# Replacing residues in a minibinder against a bacterial Zn-ribbon domain-containing OB-fold protein

Target sequence: MPDKHFHTKKHDVWLPYRFSAGPVFERFFEGLKAGKILGNRCPRCERVLVPARTFCPRCYVDMGQWVEVSQEGRLVTWTMSTEPFFGMRTDLPYVAGLIHLDGTNCNFMHLLGGFETMDIEAVRERLKGSVRVRAVWREEREGDMLDIKYFEPAD

Starting binder, 68 residues: SIIDIIEQPLRDFYQIADDDDDDDDIDELLAAAMSMAKPLESKGGSDEELEDFIDQFLFFFFFFHHHH

The site on this OB-fold protein combined a strand surface (T77, T79, L98, M109), an aromatic loop (F85, F86) and a hydrophobic patch (F25, F28, M145), with R53 and R58 at the edge. The binder covered it mainly with its second and third helices. All structures and outcomes here were computed, and remain unverified by experiment.

## L40A

Binder L40, in helix 2, rested against target L98. With alanine there, predicted affinity fell sharply. The mutant could not be placed reliably on the target, suggesting that a methyl group was too small to support this part of the interface.

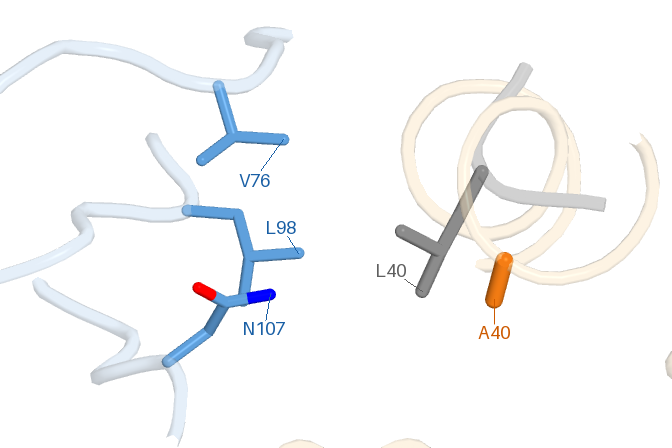
L40A near target V76, L98 and N107, with the old side chain gray, the new one orange and target residues blue, as in all close-ups. These views use one predicted model apiece and draw its polar contacts as dashes; the text counts only contacts that most of the models share.

## E51D/Q56L

In helix 3, E51 formed a salt bridge with target K10, and Q56 hydrogen-bonded to the backbone of target V50 and N107. The mutant's predicted affinity was far below that of the starting design, and no dependable binding mode emerged. Leucine cannot supply those hydrogen bonds, though the shorter acid at 51 may also have mattered.

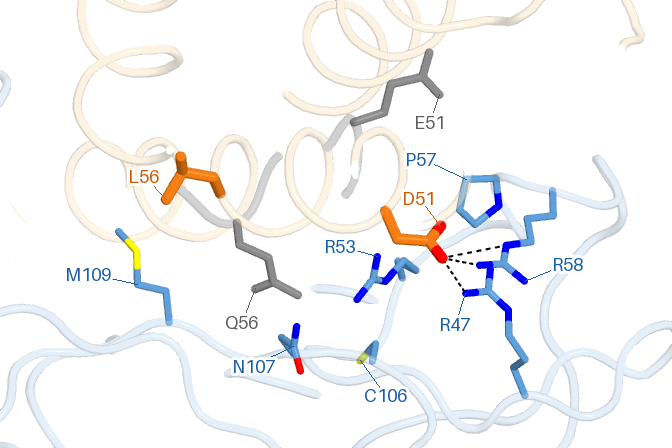
E51D/Q56L with target R53, R58 and N107.

## E28K/D52V

E28, in helix 2, hydrogen-bonded to target S81 beside E83, while D52, in helix 3, paired with target R53. With both replaced, the target was engaged far more poorly in the model, and the binder's placement became uncertain. Either the charge reversal or the lost salt bridge could have been responsible.

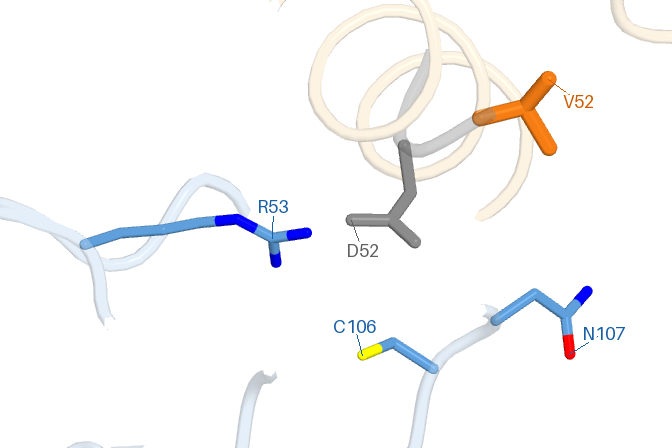
D52V beside target R53, C106 and N107.

## A17D/E49S

Neither A17 in helix 1 nor E49 in helix 3 touched the target consistently. Relative to the starting design, the mutant probably bound the same, and it was not kept. The new residues also stayed clear of the target, which likely explained the tolerance.

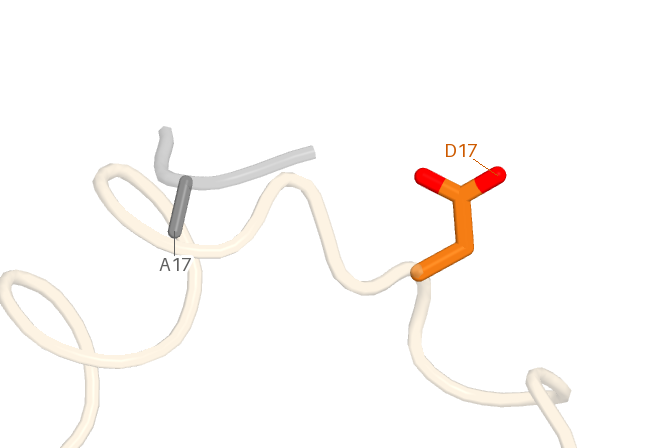
A17D, with the old binder laid onto the new pose and no target residue close enough to draw.

## D19F

D19 lay in the loop after helix 1, without a lasting target contact. With phenylalanine there, binding was likely to be comparable, so the starting design stayed. The ring reached target F86, but binder F60 and F63 lost contacts, perhaps cancelling any benefit.

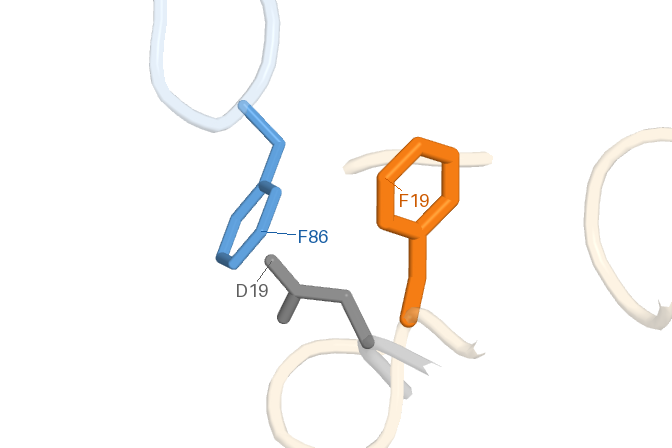
D19F beside target F86.

## F64L

F64, late in helix 3, lay against target M88 and M145. With leucine, the binder ended up binding better in the prediction and became the best design so far. L64 kept M88 and exchanged M145 for L146, while binder H67 and H68 reached target D144 and R89. A smaller hydrophobic side chain may have let the binder's end settle closer.

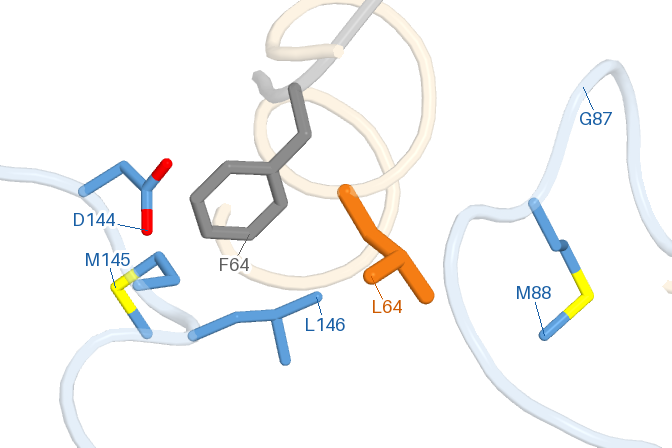
F64L among target M88, M145 and L146.

## L58I/H67L

L58, in helix 3, now had no regular partner, and H67, in the tail, hydrogen-bonded to target D144. Predicted affinity stayed put, and neither replacement was kept. I58 remained free, while L67 leaned on target R89 and D144, possibly making up for the missing hydrogen bond.

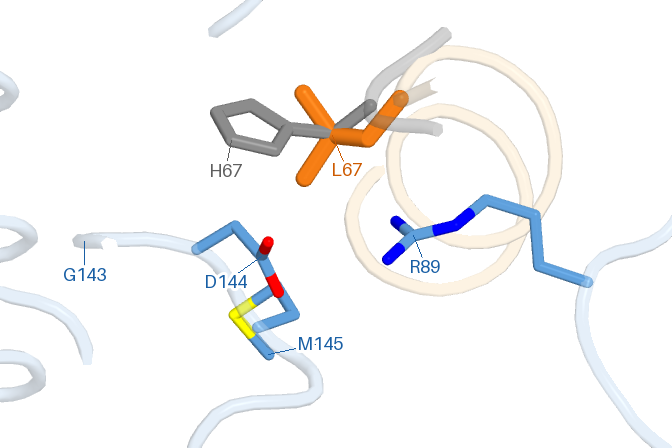
H67L near target R89 and D144.

## K43G/E48L

K43, in helix 2, hydrogen-bonded to the backbone of target V76, and E48, in helix 3, formed a salt bridge with target R58. Computed affinity dropped far below that of the best design so far. G43 touched nothing consistently, and L48 met R58 without a charge to pair with it. Either loss could have hurt, as could glycine's tendency to loosen a helix.

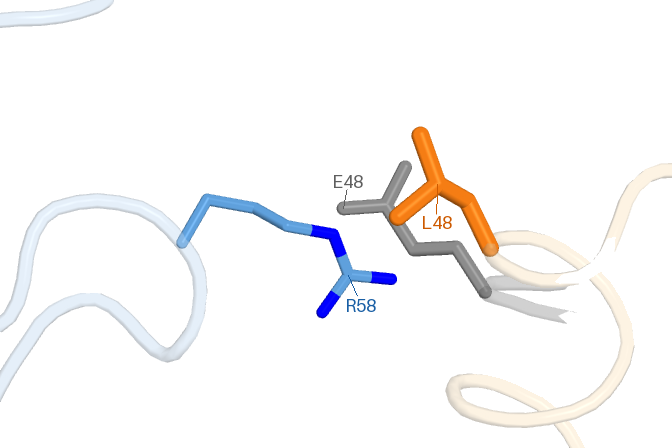
E48L beside target R58.

## L58V

Binder L58 still lacked a steady contact. With valine in its place, the target was predicted to be engaged about as well as by the F64L design, which was retained. V58 touched target W14 and F19, but these contacts apparently added little.

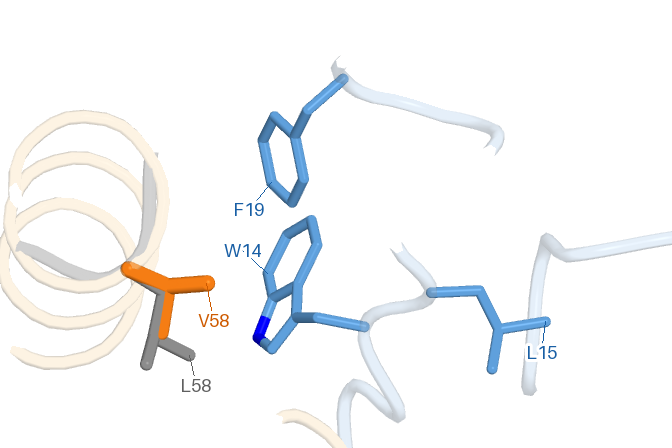
L58V near target W14, L15 and F19.

## H65F

H65, at the end of helix 3, lay against target F86 and hydrogen-bonded to its backbone. Relative to the best design so far, the mutant probably bound the same, and it was set aside. F65 touched target F86 and M88, seemingly trading the hydrogen bond for nonpolar contact of similar worth.

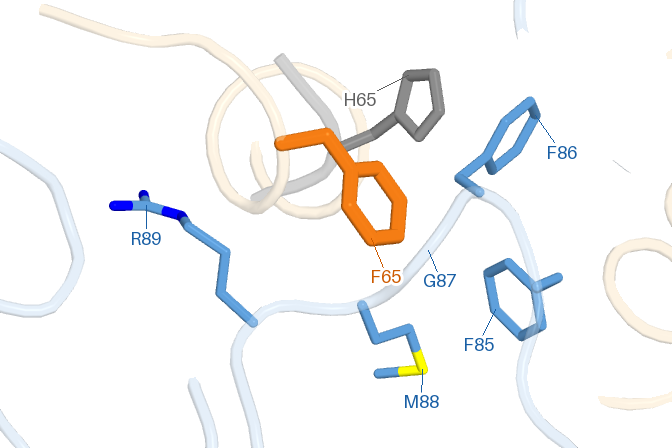
H65F beside target F85, F86 and M88.

## P9Q/Q56I

P9, in helix 1, had no stable target contact, whereas Q56 still held the backbone of target V50 and N107. With both replacements, binding was likely to be much poorer. No trustworthy complex was obtained. Suspicion again fell on the loss of the glutamine amide, although P9Q was not tested alone.

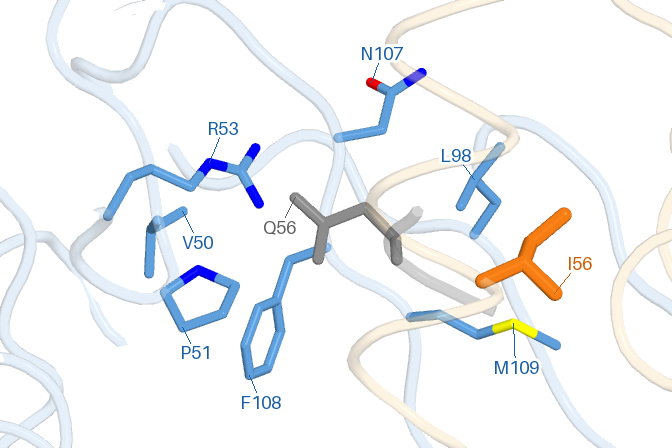
Q56I near target V50, P51 and N107.

## S35V/F53M

S35, in helix 2, hydrogen-bonded to target T79, and F53, in helix 3, sat against target L98. The mutant ended up a far weaker binder in the model. Both new residues kept the same neighbours, but valine could not form the hydrogen bond, and binder F61 lost target Y94 and M109. The missing hydroxyl, the missing ring or both may have unsettled the fit.

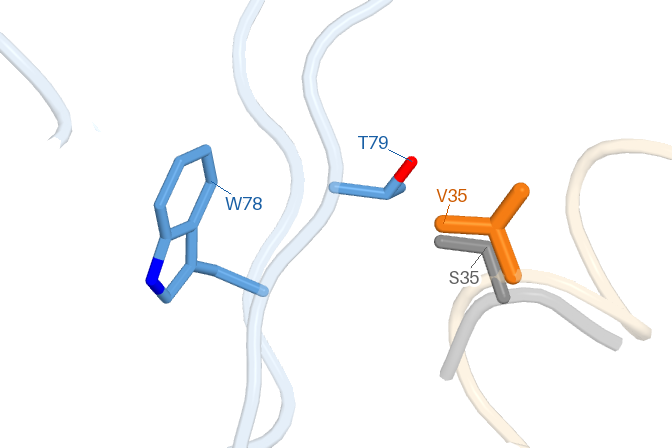
S35V beside target W78 and T79.

## D18Y/L58V

Neither D18, in the loop after helix 1, nor L58 had a consistent target partner. Predicted affinity rose, making this the best design so far. The binder shifted: Y18 met target F86, binder Y14 let go of it, and V58 only grazed target Y17. Since L58V alone had been neutral, the tyrosine probably drove the gain by giving F86 a well-placed aromatic neighbour.

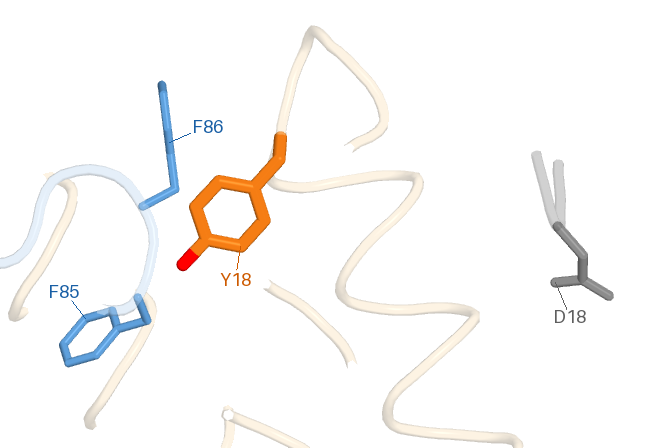
D18Y near target F85 and F86, with the old binder laid onto the new pose.

## D25S/H65I

D25, in helix 2, touched target F86, and H65 touched target F86 and G87. Computed affinity increased over the best design so far, and both replacements were carried forward. S25 met target F85 and hydrogen-bonded to the F86 backbone, as Y18 now also did, while I65 covered F85 and G87. Uncharged side chains plausibly suited this aromatic loop, but the two contributions could not be separated.

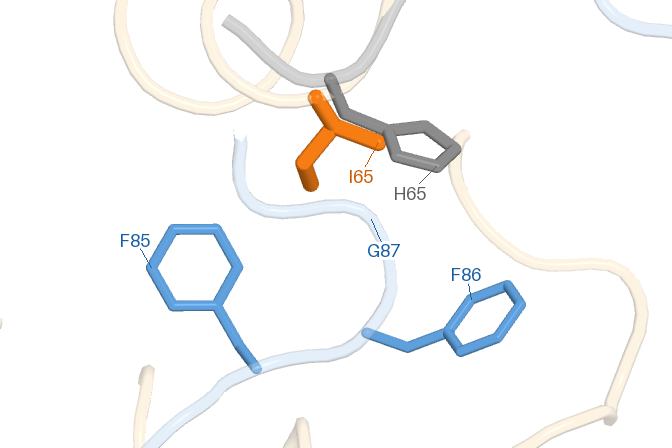
D25S/H65I, showing position 65 beside target F85, F86 and G87.

## D19A/D55S

Loop residue D19 and helix 3 residue D55 both lacked steady target contacts. With them replaced, the modelled binder engaged the target far worse than the best design so far. It shifted, S55 just brushed target P16, and Y18 lost its hold on target F86. The old residues' contacts did not explain why this happened.

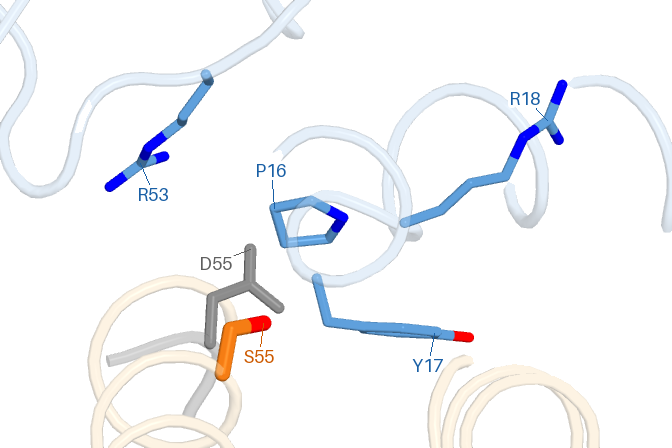
D55S near target P16, Y17 and R53.

## Q56F/H67E

Q56 retained its hydrogen bonds to the target backbone, and H67 lay among target R89, E142 and D144, hydrogen-bonding to E142. Relative to the best design so far, the mutant probably bound far worse. Its position on the target was left unresolved. Phenylalanine removed the amide at 56, and glutamate brought negative charge toward acidic neighbours; either was a plausible cause.

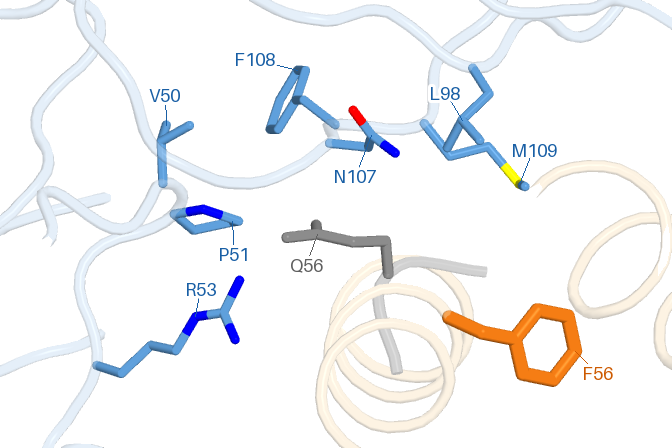
Q56F near target V50, R53 and N107.

## E48Q/D52E

Binder E48 and D52 formed salt bridges with target R58 and R53, respectively. After both replacements, binding was expected to be comparable, and the mutant was not adopted. Q48 hydrogen-bonded to R58, and E52 paired with target R47 and R58. This basic edge seemed to accept different arrangements of polar and acidic partners.

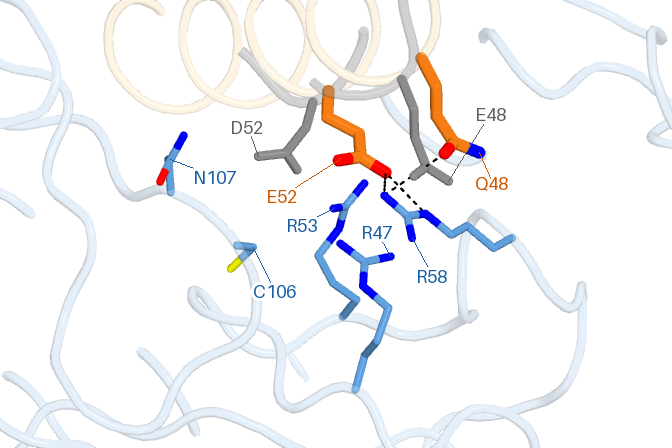
E48Q/D52E with target R47, R53 and R58.

## F61L/L64D

In helix 3, F61 touched target F85 and Y94, while L64 nestled among target F85, R89, T90 and L146. The mutant ended up with much weaker predicted binding. The binder moved, L61 kept only F85, and D64 touched only target M88. An acid likely suited a site that had accepted phenylalanine and leucine poorly, though losing the ring at 61 may have contributed.

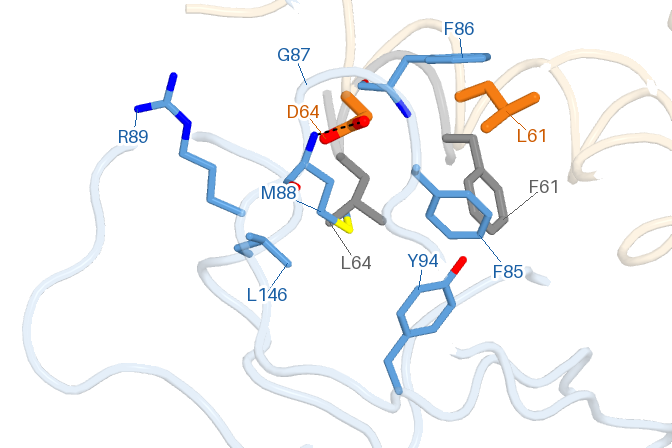
F61L/L64D among target F85, M88, Y94 and L146.

## The final design

The overall best design carried D18Y/D25S/L58V/F64L/H65I. Its modelled interface was confident, and it was predicted to bind far better than the starting binder.

Final sequence: SIIDIIEQPLRDFYQIAYDDDDDDSIDELLAAAMSMAKPLESKGGSDEELEDFIDQFVFFFFFLIHHH

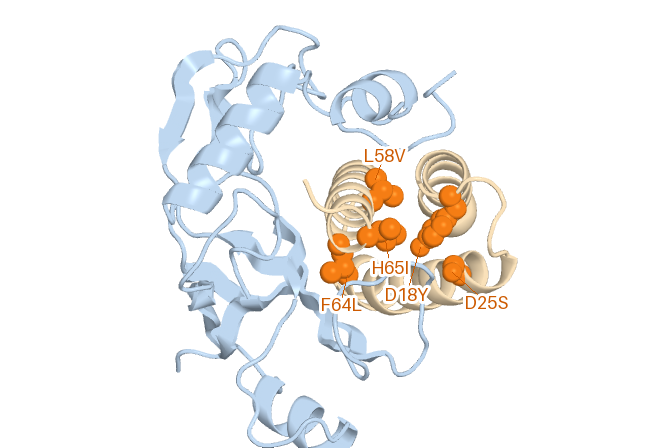
The final complex, with the target pale blue, the binder pale orange and side chains that differ from the start as orange spheres.

## What this target wants from a binder

The predictions favored a hydrophobic core, with binder M36, F53, F57 and F60 covering the strands around target L98 and M109, and F59 filling the patch at target F25, F28 and M145. Of these, only F53 was ever replaced. Nearby, position 40 needed more bulk than alanine.

The gains clustered around the target loop from F85 to R89. There the predictions favored tyrosine at binder position 18, leucine over phenylalanine at 64, and serine at 25 together with isoleucine at 65, with F61 retained. Merely adding contacts, as D19F and L58V did, was not enough.

Polar anchors also appeared valuable. Every mutant that put a hydrophobic residue in place of Q56 fared much worse in the model, although each carried a second replacement. With the same caveat, the predictions favored keeping S35 against target T79, E28 against target S81, and polar or acidic residues at 48 and 52 facing the arginines. They argued against an acid at 64, and against assuming that residues without direct contacts, such as D19 and D55 together, could be changed freely.